The target was a DUF1491 domain-containing protein from Rhodobacterales.

Target sequence: MSEIGMTLSRLSSDSWISSYRQHLQLEGIPFYILKKGNSVAGSILIKVSMSGDLAKVYHNVLDAKGDSNWDVLIEGNHEEIDKSLERQISFDSDLWLLEVEEKEGKCLLDKPFLKRG

Starting minibinder sequence: SELARRLDETLEENRRVFNENFSDPGIKARLEEYIAVVRSGRPGAEAEGRAIFQRVAQGLIDLADEQGDTEAAELARMQMVALHRRALRLLRAL

The predicted pose of the binder on its target:
């Protein structure tokens, strides 16, 4: 039997978020936690706020090999996205909601060391 | 000017959202520092204000860890970040 009672293979949600925050700090990219979720297994949504009233929300998905990837769930203006996010956090108390501010959308999620799986 | 007045209103709204939803003197002091910096419009105010607001936002999460979190607090944090975003856009336009 696995010594880990969760299905996560690498980092807990809170540890991953702590690591992500540290990497953003090194690049000078502002980071906010808007809603805390379950520390071990909470799903993570990342809103990236760009210039021109534009934002993207990333979520984690598994590919056919079982590897995790960060994909765009929603993109649009802040008003549209924030209303969607308010609904999602009301339905999922375990959800983490993070926000990153970067004019061109640089959010480091393409880096191999930030994969969850 | 109209932009300056809108900036001031946005900063005041951020203060009001904080005051209505949170009670922490240290975080309040950081928010007041943020407001003063952004209102001043001095060179570097945008970067300095952004850095201070990151500390405010982190403080609000630390507060939730200490006291427990509520949906009202979650929504207030979202609103404060949105008001902060608006304030810096207005500052840049001045």
């Amino acid at each position: 039997m696995s010594e880990i009672g969760m299905t996560l293979s690498r980092l807990s949600s809170d540890s991953w978020i702590s690591s992500y925050r540290q990497h953003l700090q090194l690049e000078g990219i502002p980071f906010y936690i808007l809603k805390k979720g379950n520390s071990v297994a909470g799903s993570i949504l990342i809103k990236v706020s760009m210039s021109g009233d534009l934002a993207k929300v990333y979520h984690n998905v598994l590919d056919a090999k079982g590897d995790s990837n960060w994909d765009v769930l929603i993109e649009g203006n802040h008003e549209e996205i924030d209303k969607s996010l308010e609904r999602q956090i009301s339905f999922d108390s375990d959800l983490w909601l993070l926000e990153v501010e970067e004019k061109e959308g640089k959010c480091l999620l393409d880096k191999p060391f930030l994969k969850r799986g | 000017s109209e932009l300056a007045r809108r900036l001031d209103e946005t900063l005041e709204e951020n203060r009001r959202v904080f005051n209505e939803n949170f009670s922490d003197p240290g975080i309040k002091a950081r928010l007041e520092e943020y407001i003063a910096v952004v209102r001043s419009g001095r060179p570097g105010a945008e970067a300095e204000g952004r850095a201070i607001f990151q500390r405010v936002a982190q403080g609000l999460i630390d507060l939730a860890d200490e006291q427990g979190d509520t949906e009202a607090a979650e929504l207030a944090r979202m609103q404060m970040v949105a008001l902060h975003r608006r304030a810096l856009r207005l500052l840049r336009a001045l």

All structures and effects on binding described here were computed predictions, not measurements.

## Trial 1: Helices 3 and 4 and their loop

The starting binder, the first template, received asparagine in place of Gln54, glutamate for Asp65, glutamine for Glu71 and proline for Leu75. On the target, Gln54 had touched Pro30, Tyr32 and the Phe31 backbone, Asp65 had paired with Lys36, Glu71 had grazed Ser90, and Leu75 had met Glu86.

Predicted binding stayed level, and the template was kept. The binder adopted a different pose, in which Asn54 hydrogen-bonded to target Glu99 and Glu101, perhaps offsetting the contacts lost at binder positions 71 and 75.

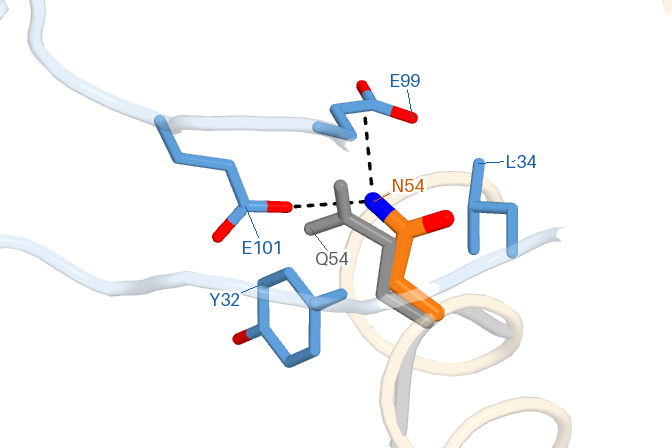
Asparagine (orange) in place of Gln54 (gray) near target Tyr32, Glu99 and Glu101 (blue), with the old binder laid onto the new pose. The close-ups each come from a single predicted structure, whose polar contacts are dashed; the text goes by what most predictions agree on, which may be fewer bonds.

## Trial 2: Facing the target's strand

Methionine replaced binder Gln54, glutamine Ala57 and lysine Arg77. The first two had rested on target Tyr32, while Arg77 had hydrogen-bonded to the backbone of target Leu34.

Modeling suggested that the binder lost affinity, and the changes were dropped. No reliable pose emerged, though the shorter lysine may have missed that backbone.

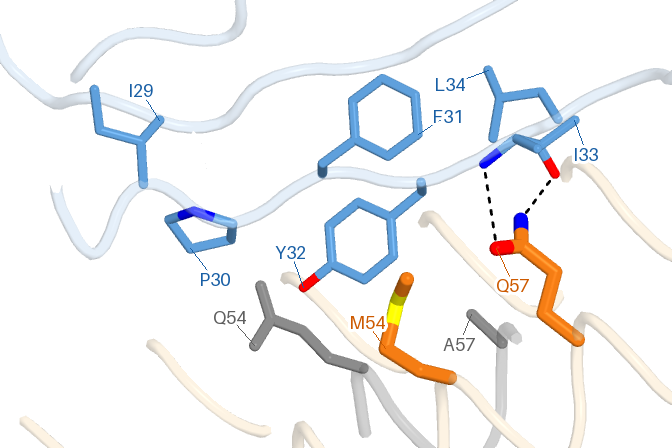
Methionine in place of Gln54 and glutamine in place of Ala57, beside target residues Ile29 to Leu34.

## Trial 3: Position 85

Tyrosine took the place of binder Arg85, which had lain against target His78 and formed salt bridges with Asp82 and Glu99, despite the like charge of nearby Lys47.

The template was predicted to remain the better binder. The variant could not be placed with confidence, probably because a neutral ring could not satisfy the acidic side chains.

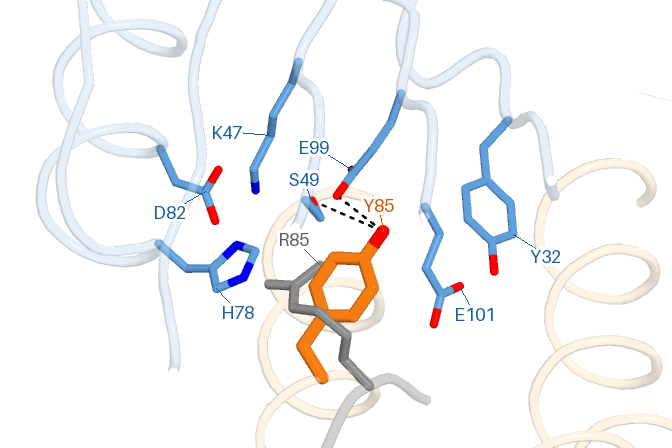
Tyrosine in place of Arg85, among target Lys47, His78, Asp82 and Glu99.

## Trial 4: Positions 50, 61 and 78

Aspartate replaced binder Arg50, threonine Ile61 and phenylalanine Met78. These had contacted, respectively, target Pro30 and Glu101; Ile33 and Lys36; and Leu34, Glu86 and Leu97.

The modeled complex showed impaired binding, and the template stood. Its geometry was uncertain, but charge reversal near target Glu101 and disturbed nonpolar packing were both plausible causes.

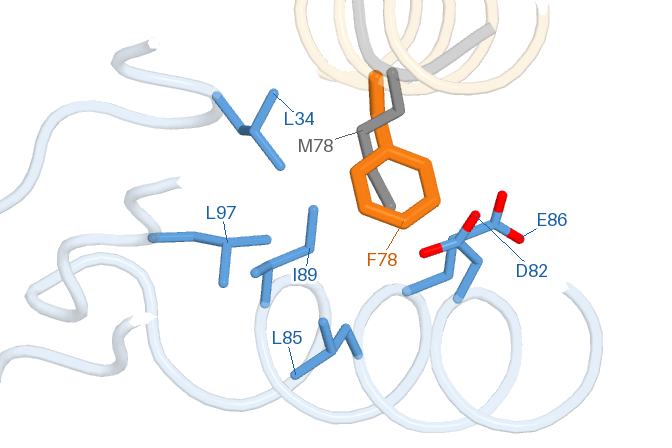
Phenylalanine in place of Met78, near target Leu34, Glu86 and Leu97.

## Trial 5: Positions 54, 78 and 92

Histidine replaced binder Gln54, beside target Pro30 and Tyr32, and phenylalanine again replaced Met78. Methionine replaced Arg92, which had no lasting contact.

This variant lost predicted affinity and was discarded, without a dependable pose. A rigid ring may have fitted between target Leu34 and Leu97 less well than flexible methionine, although that change was never tested alone.

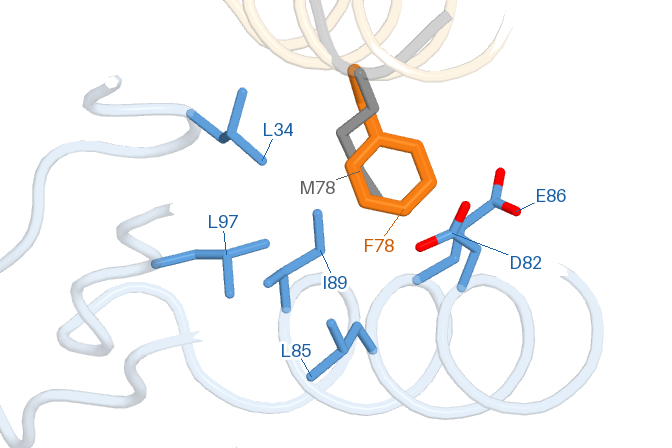
Phenylalanine in place of Met78, with target Leu34, Leu85, Ile89 and Leu97.

## Trial 6: Two arginines and a glutamate

Asparagine replaced binder Arg50, tyrosine Glu71 and histidine Arg85. Both arginines had formed salt bridges with the target, whereas Glu71 had only brushed Ser90.

The binder bearing these changes underperformed the template in the model and was set aside. Its placement was unresolved, but removing two positive charges probably suited the acidic patch around target Glu99 and Glu101 poorly.

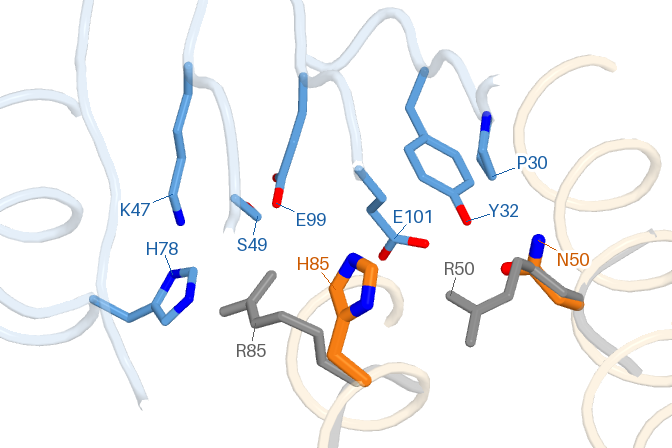
Histidine in place of Arg85 and asparagine in place of Arg50 near target Glu99 and Glu101, with the variant laid onto the earlier pose.

## Trial 7: Position 74

Alanine was put in place of Glu74, which had leaned from binder helix 4 against target Lys35 without forming a salt bridge.

Predicted binding rose greatly, and this design became the template. Ala74 kept the contact, while binder Asp69 gained a hydrogen bond to the target's Lys36 backbone and Leu75 reached target Ile89. The small side chain probably let the helix and preceding loop settle against the target, with no unpaired carboxylate to accommodate.

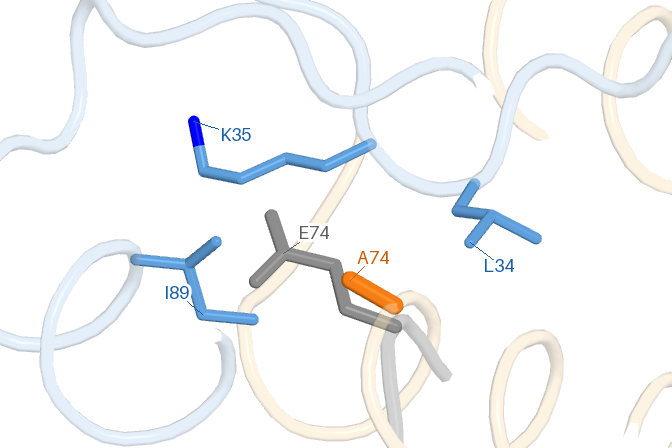
Alanine in place of Glu74, beside target Leu34, Lys35 and Ile89.

## Trial 8: The loop and position 81

Arginine replaced binder Asp65 and glutamate Asp69, both partners of target Lys36. Proline replaced Val81, which had packed against target Tyr32 and Leu34.

Modeling suggested a severe loss of affinity, so nothing was kept. No convincing pose remained; arginine could have repelled the lysine, and proline could have kinked helix 4.

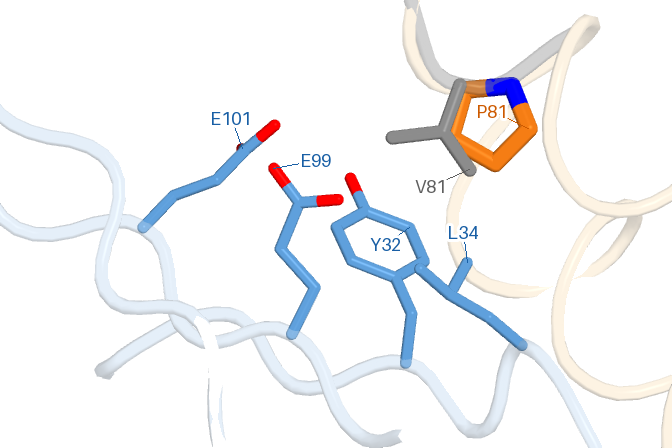
Proline in place of Val81 near target Tyr32 and Leu34, with the variant laid onto the earlier pose.

## Trial 9: Position 75 and outlying sites

Arginine replaced binder Leu75, which had touched target Glu86 and Ile89. Arginine also replaced Asp8, and aspartate replaced both Gly59 and Glu66, all without steady target contacts.

The template was outperformed in the prediction, and all four changes were carried forward. Arg75 formed a salt bridge with target Glu86 and hydrogen-bonded to its backbone, while binder Glu71 reached Ile89. The charge pair was a plausible contributor, but its effect was not isolated.

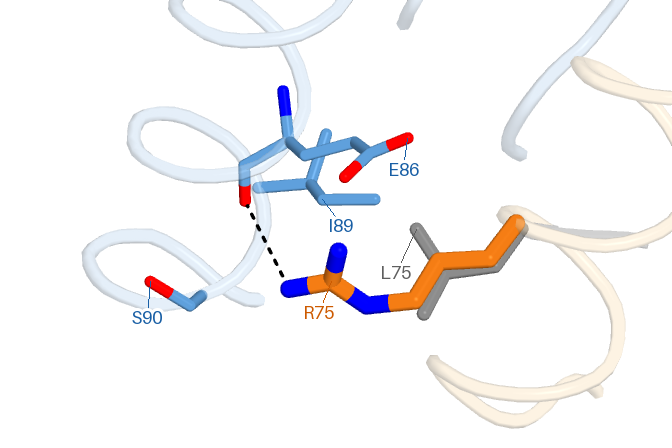
Arginine in place of Leu75, facing target Glu86, Ile89 and Ser90.

## Trial 10: Position 77

Histidine alone was substituted for binder Arg77, the hydrogen-bond donor to the target's Leu34 backbone.

The complex showed sharply impaired binding in the model, and arginine was retained. His77 touched Leu34 without making the bond, and binder Arg75 lost its own backbone bond to target Glu86. Contacts gained elsewhere did not compensate, suggesting that arginine's long reach to the strand anchored helix 4.

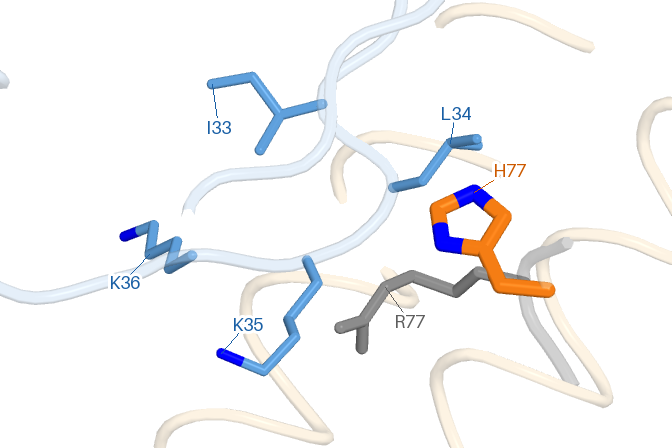
Histidine in place of Arg77, beside target Ile33, Leu34, Lys35 and Lys36.

## Trial 11: Position 64

Serine took the place of Ala64, a binder loop residue with no consistent target contact.

The variant kept its predicted affinity and was not adopted. Ser64 only skimmed target Lys36, apparently too lightly to matter, and binder Arg75 lost its backbone bond to target Glu86.

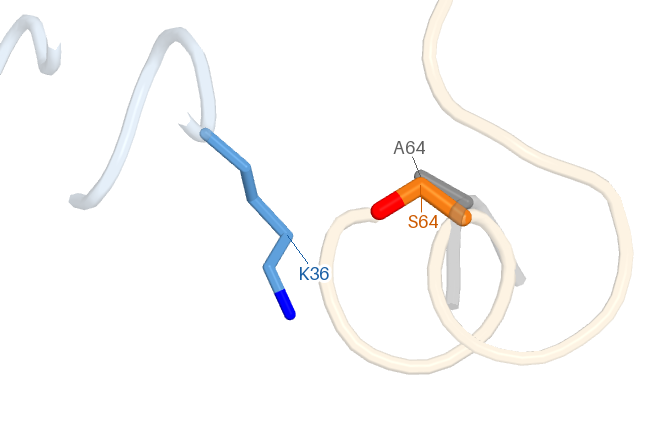
Serine in place of Ala64, near target Lys36.

## Trial 12: Along helix 4

Arginine replaced binder Glu71, which had met target Ile89 and Ser90. Methionine replaced Arg77 and leucine Arg85, the partners of target Leu34 and of His78 and Glu99, respectively.

This binder fell far below the template in predicted binding and was dropped. It had no trustworthy pose, probably because nonpolar side chains could not supply either arginine's polar bonds.

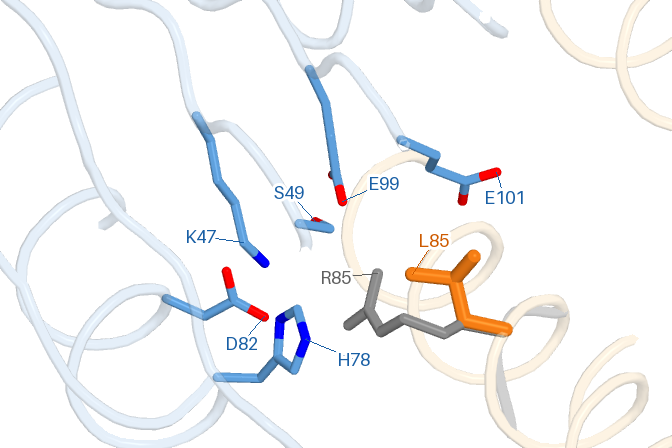
Leucine in place of Arg85 near target His78, Asp82 and Glu99, with the variant laid onto the earlier pose.

## Trial 13: Position 54

Methionine was introduced by itself in place of binder Gln54, which then lay against target Pro30 and Tyr32.

Predicted binding was flat, leaving the template unchanged. Met54 covered the same two rings, suggesting that packing mattered more here than the amide.

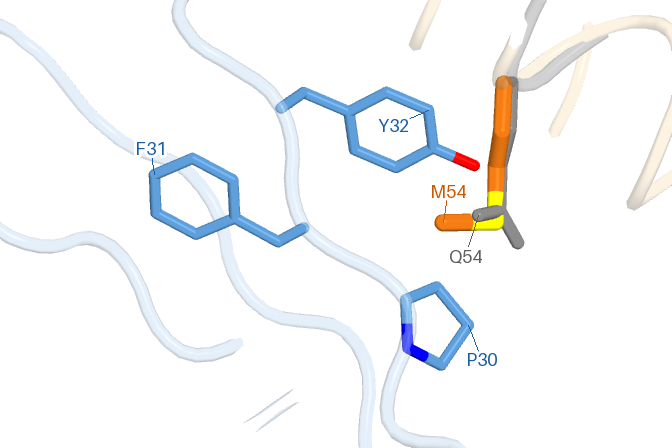
Methionine in place of Gln54, beside target Pro30, Phe31 and Tyr32.

## Trial 14: Around the target's Tyr32

Histidine replaced binder Phe53, valine Ala57 and asparagine His84, all neighbors of target Tyr32. Isoleucine replaced Arg85, the partner of target Glu99.

Modeling suggested a steep drop in affinity, and the changes were abandoned. The arrangement was indeterminate; loss of the salt bridge and poorer packing around the tyrosine could both have contributed.

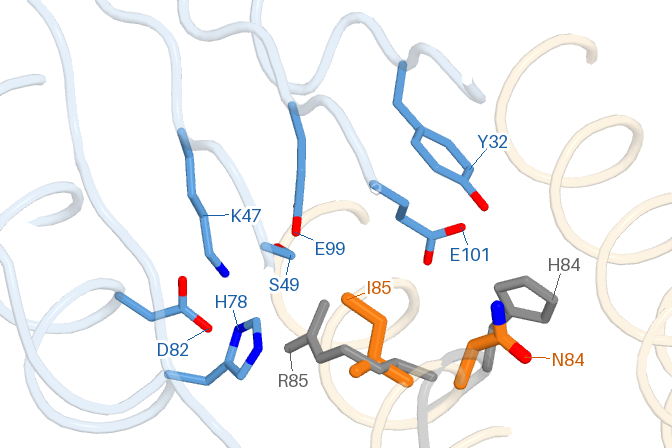
Isoleucine in place of Arg85 and asparagine in place of His84, near target Tyr32, His78 and Glu99.

## Trial 15: Position 57 and the loop

Methionine replaced binder Ala57, on target Tyr32. Serine replaced Ala64 and aspartate Gln67, neither previously in steady contact.

The template was predicted to be surpassed, and this variant succeeded it. Met57 packed against Tyr32, and Ser64 hydrogen-bonded to target Lys36, which lost its salt bridge to binder Asp65. Asp67 stayed free, while binder Gln54 regained its bond to the target's Phe31 backbone. Since serine alone had made no difference, fuller coverage of the tyrosine may have helped, possibly together with the loop changes.

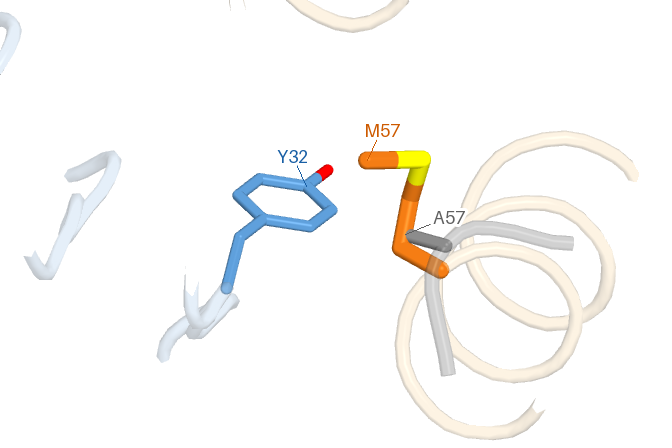
Methionine in place of Ala57, against target Tyr32.

## Trial 16: Positions 54, 74 and 81

Histidine replaced binder Gln54, aspartate Ala74 and threonine Val81. Ala74 had touched target Lys35 and the others Tyr32, with Gln54 also bonding to the Phe31 backbone.

The modeled complex showed much weaker binding, so the template stayed. His54 lacked the backbone bond, and Thr81 made only glancing contact. Asp74 formed no salt bridge, and binder Asp69 lost its bond to target Lys36, suggesting that a carboxylate at position 74 again kept the loop from settling.

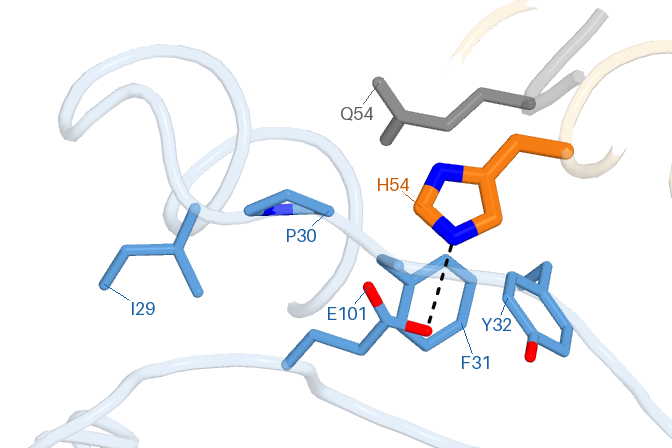
Histidine in place of Gln54, near target Pro30, Phe31 and Tyr32.

## Trial 17: The arginines at 75, 77 and 85

Glycine replaced binder Arg75, phenylalanine Arg77 and lysine Arg85, which had bonded to target Glu86, Leu34 and Glu99, respectively.

The variant lost computed affinity and was not kept. Lys85 preserved the salt bridge and hydrogen-bonded to target Ser49, but Gly75 scarcely reached Glu86, and Phe77 could only lean on Leu34. The missing backbone bond was again a likely cost, and glycine may have loosened the helix.

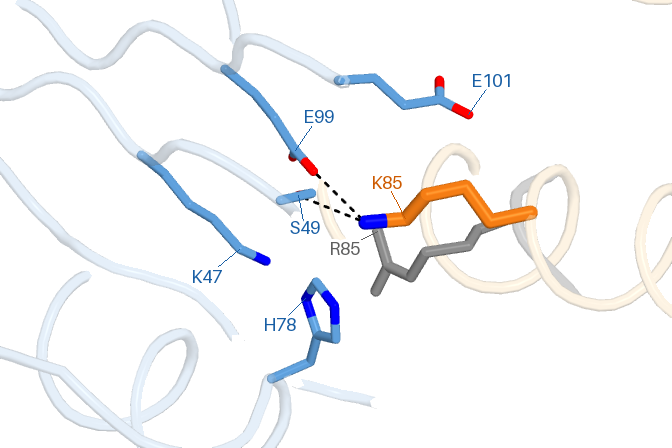
Lysine in place of Arg85, among target Lys47, Ser49, Glu99 and Glu101.

## Trial 18: Positions 53, 71 and 77

Glycine replaced binder Phe53, aspartate Glu71 and glutamine Arg77, which had contacted target Tyr32, Ser90 and Leu34, respectively.

This binder badly underperformed the template in the prediction and was discarded. No pose was well supported; glycine removed aromatic packing, and glutamine was probably too short to reach the target's backbone.

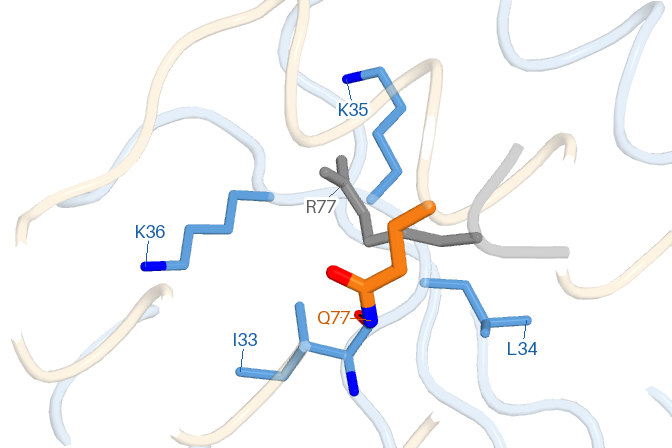
Glutamine in place of Arg77, beside target Ile33, Leu34, Lys35 and Lys36.

## Trial 19: Positions 8, 64 and 75

Glutamate replaced binder Arg8, which lay off the interface. Alanine replaced Ser64 and leucine Arg75, the polar partners of target Lys36 and Glu86, respectively.

Predicted binding held level, and the template was retained. Ala64 still bonded to Lys36 through its backbone, and Leu75 packed against Glu86. The hydroxyl and the salt bridge thus seemed dispensable here, casting doubt on the salt bridge as the source of the gain in trial 9.

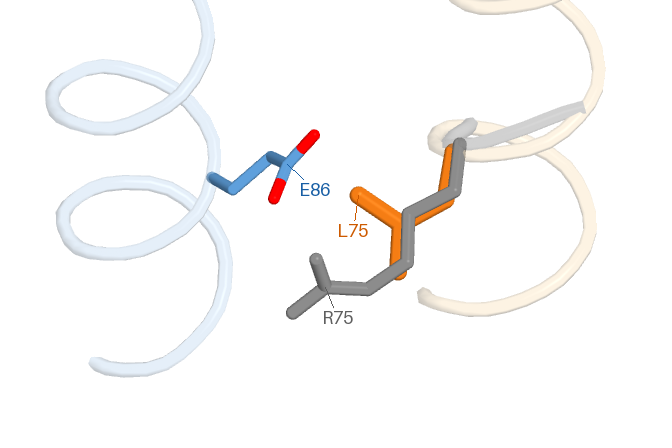
Leucine in place of Arg75, facing target Glu86.

## What the predictions favored

The best design came from trial 15 and combined the changes of trials 7, 9 and 15. It had a confidently modeled interface and far better predicted binding than the starting binder.

Final sequence: SELARRLRETLEENRRVFNENFSDPGIKARLEEYIAVVRSGRPGAEAEGRAIFQRVMQDLIDLSDDDGDTEAAARARMQMVALHRRALRLLRAL

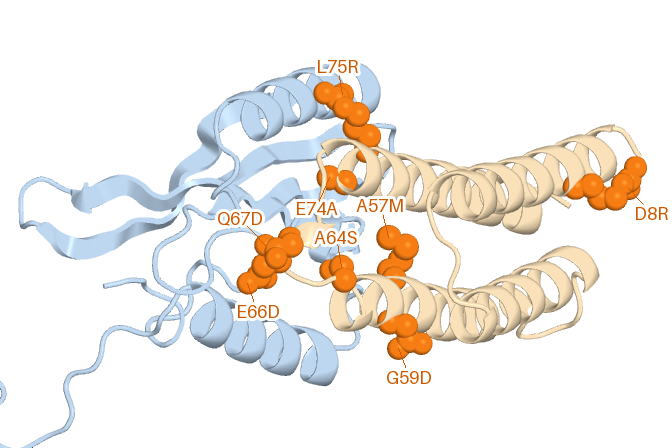
The final complex, with the target pale blue, the binder pale orange and side chains that differ from the start as orange spheres.

The predictions favored a binder whose helices 3 and 4 gripped the target strand from Phe31 to Lys35. The clearest preferences, each supported by a single change, were alanine over glutamate at binder position 74, arginine at 77 to reach the target's Leu34 backbone, and arginine at 85 to pair with target Glu99.

Binder Phe53, Met57 and Val81 covered target Tyr32, Ile61 met Ile33, and Met78 lay between Leu34 and Leu97, suggesting a need for nonpolar side chains, although the evidence came from combined changes. The binder loop held target Lys36 through Asp69 and residue 64. Position 54 accepted glutamine or methionine, 64 serine or alanine, and 75 arginine or leucine.

The predictions argued against an acid at binder position 74, replacing Arg77, and removing the positive charge at 85. Less certainly, they disfavored phenylalanine at 78, proline at 81, and shrinking Phe53.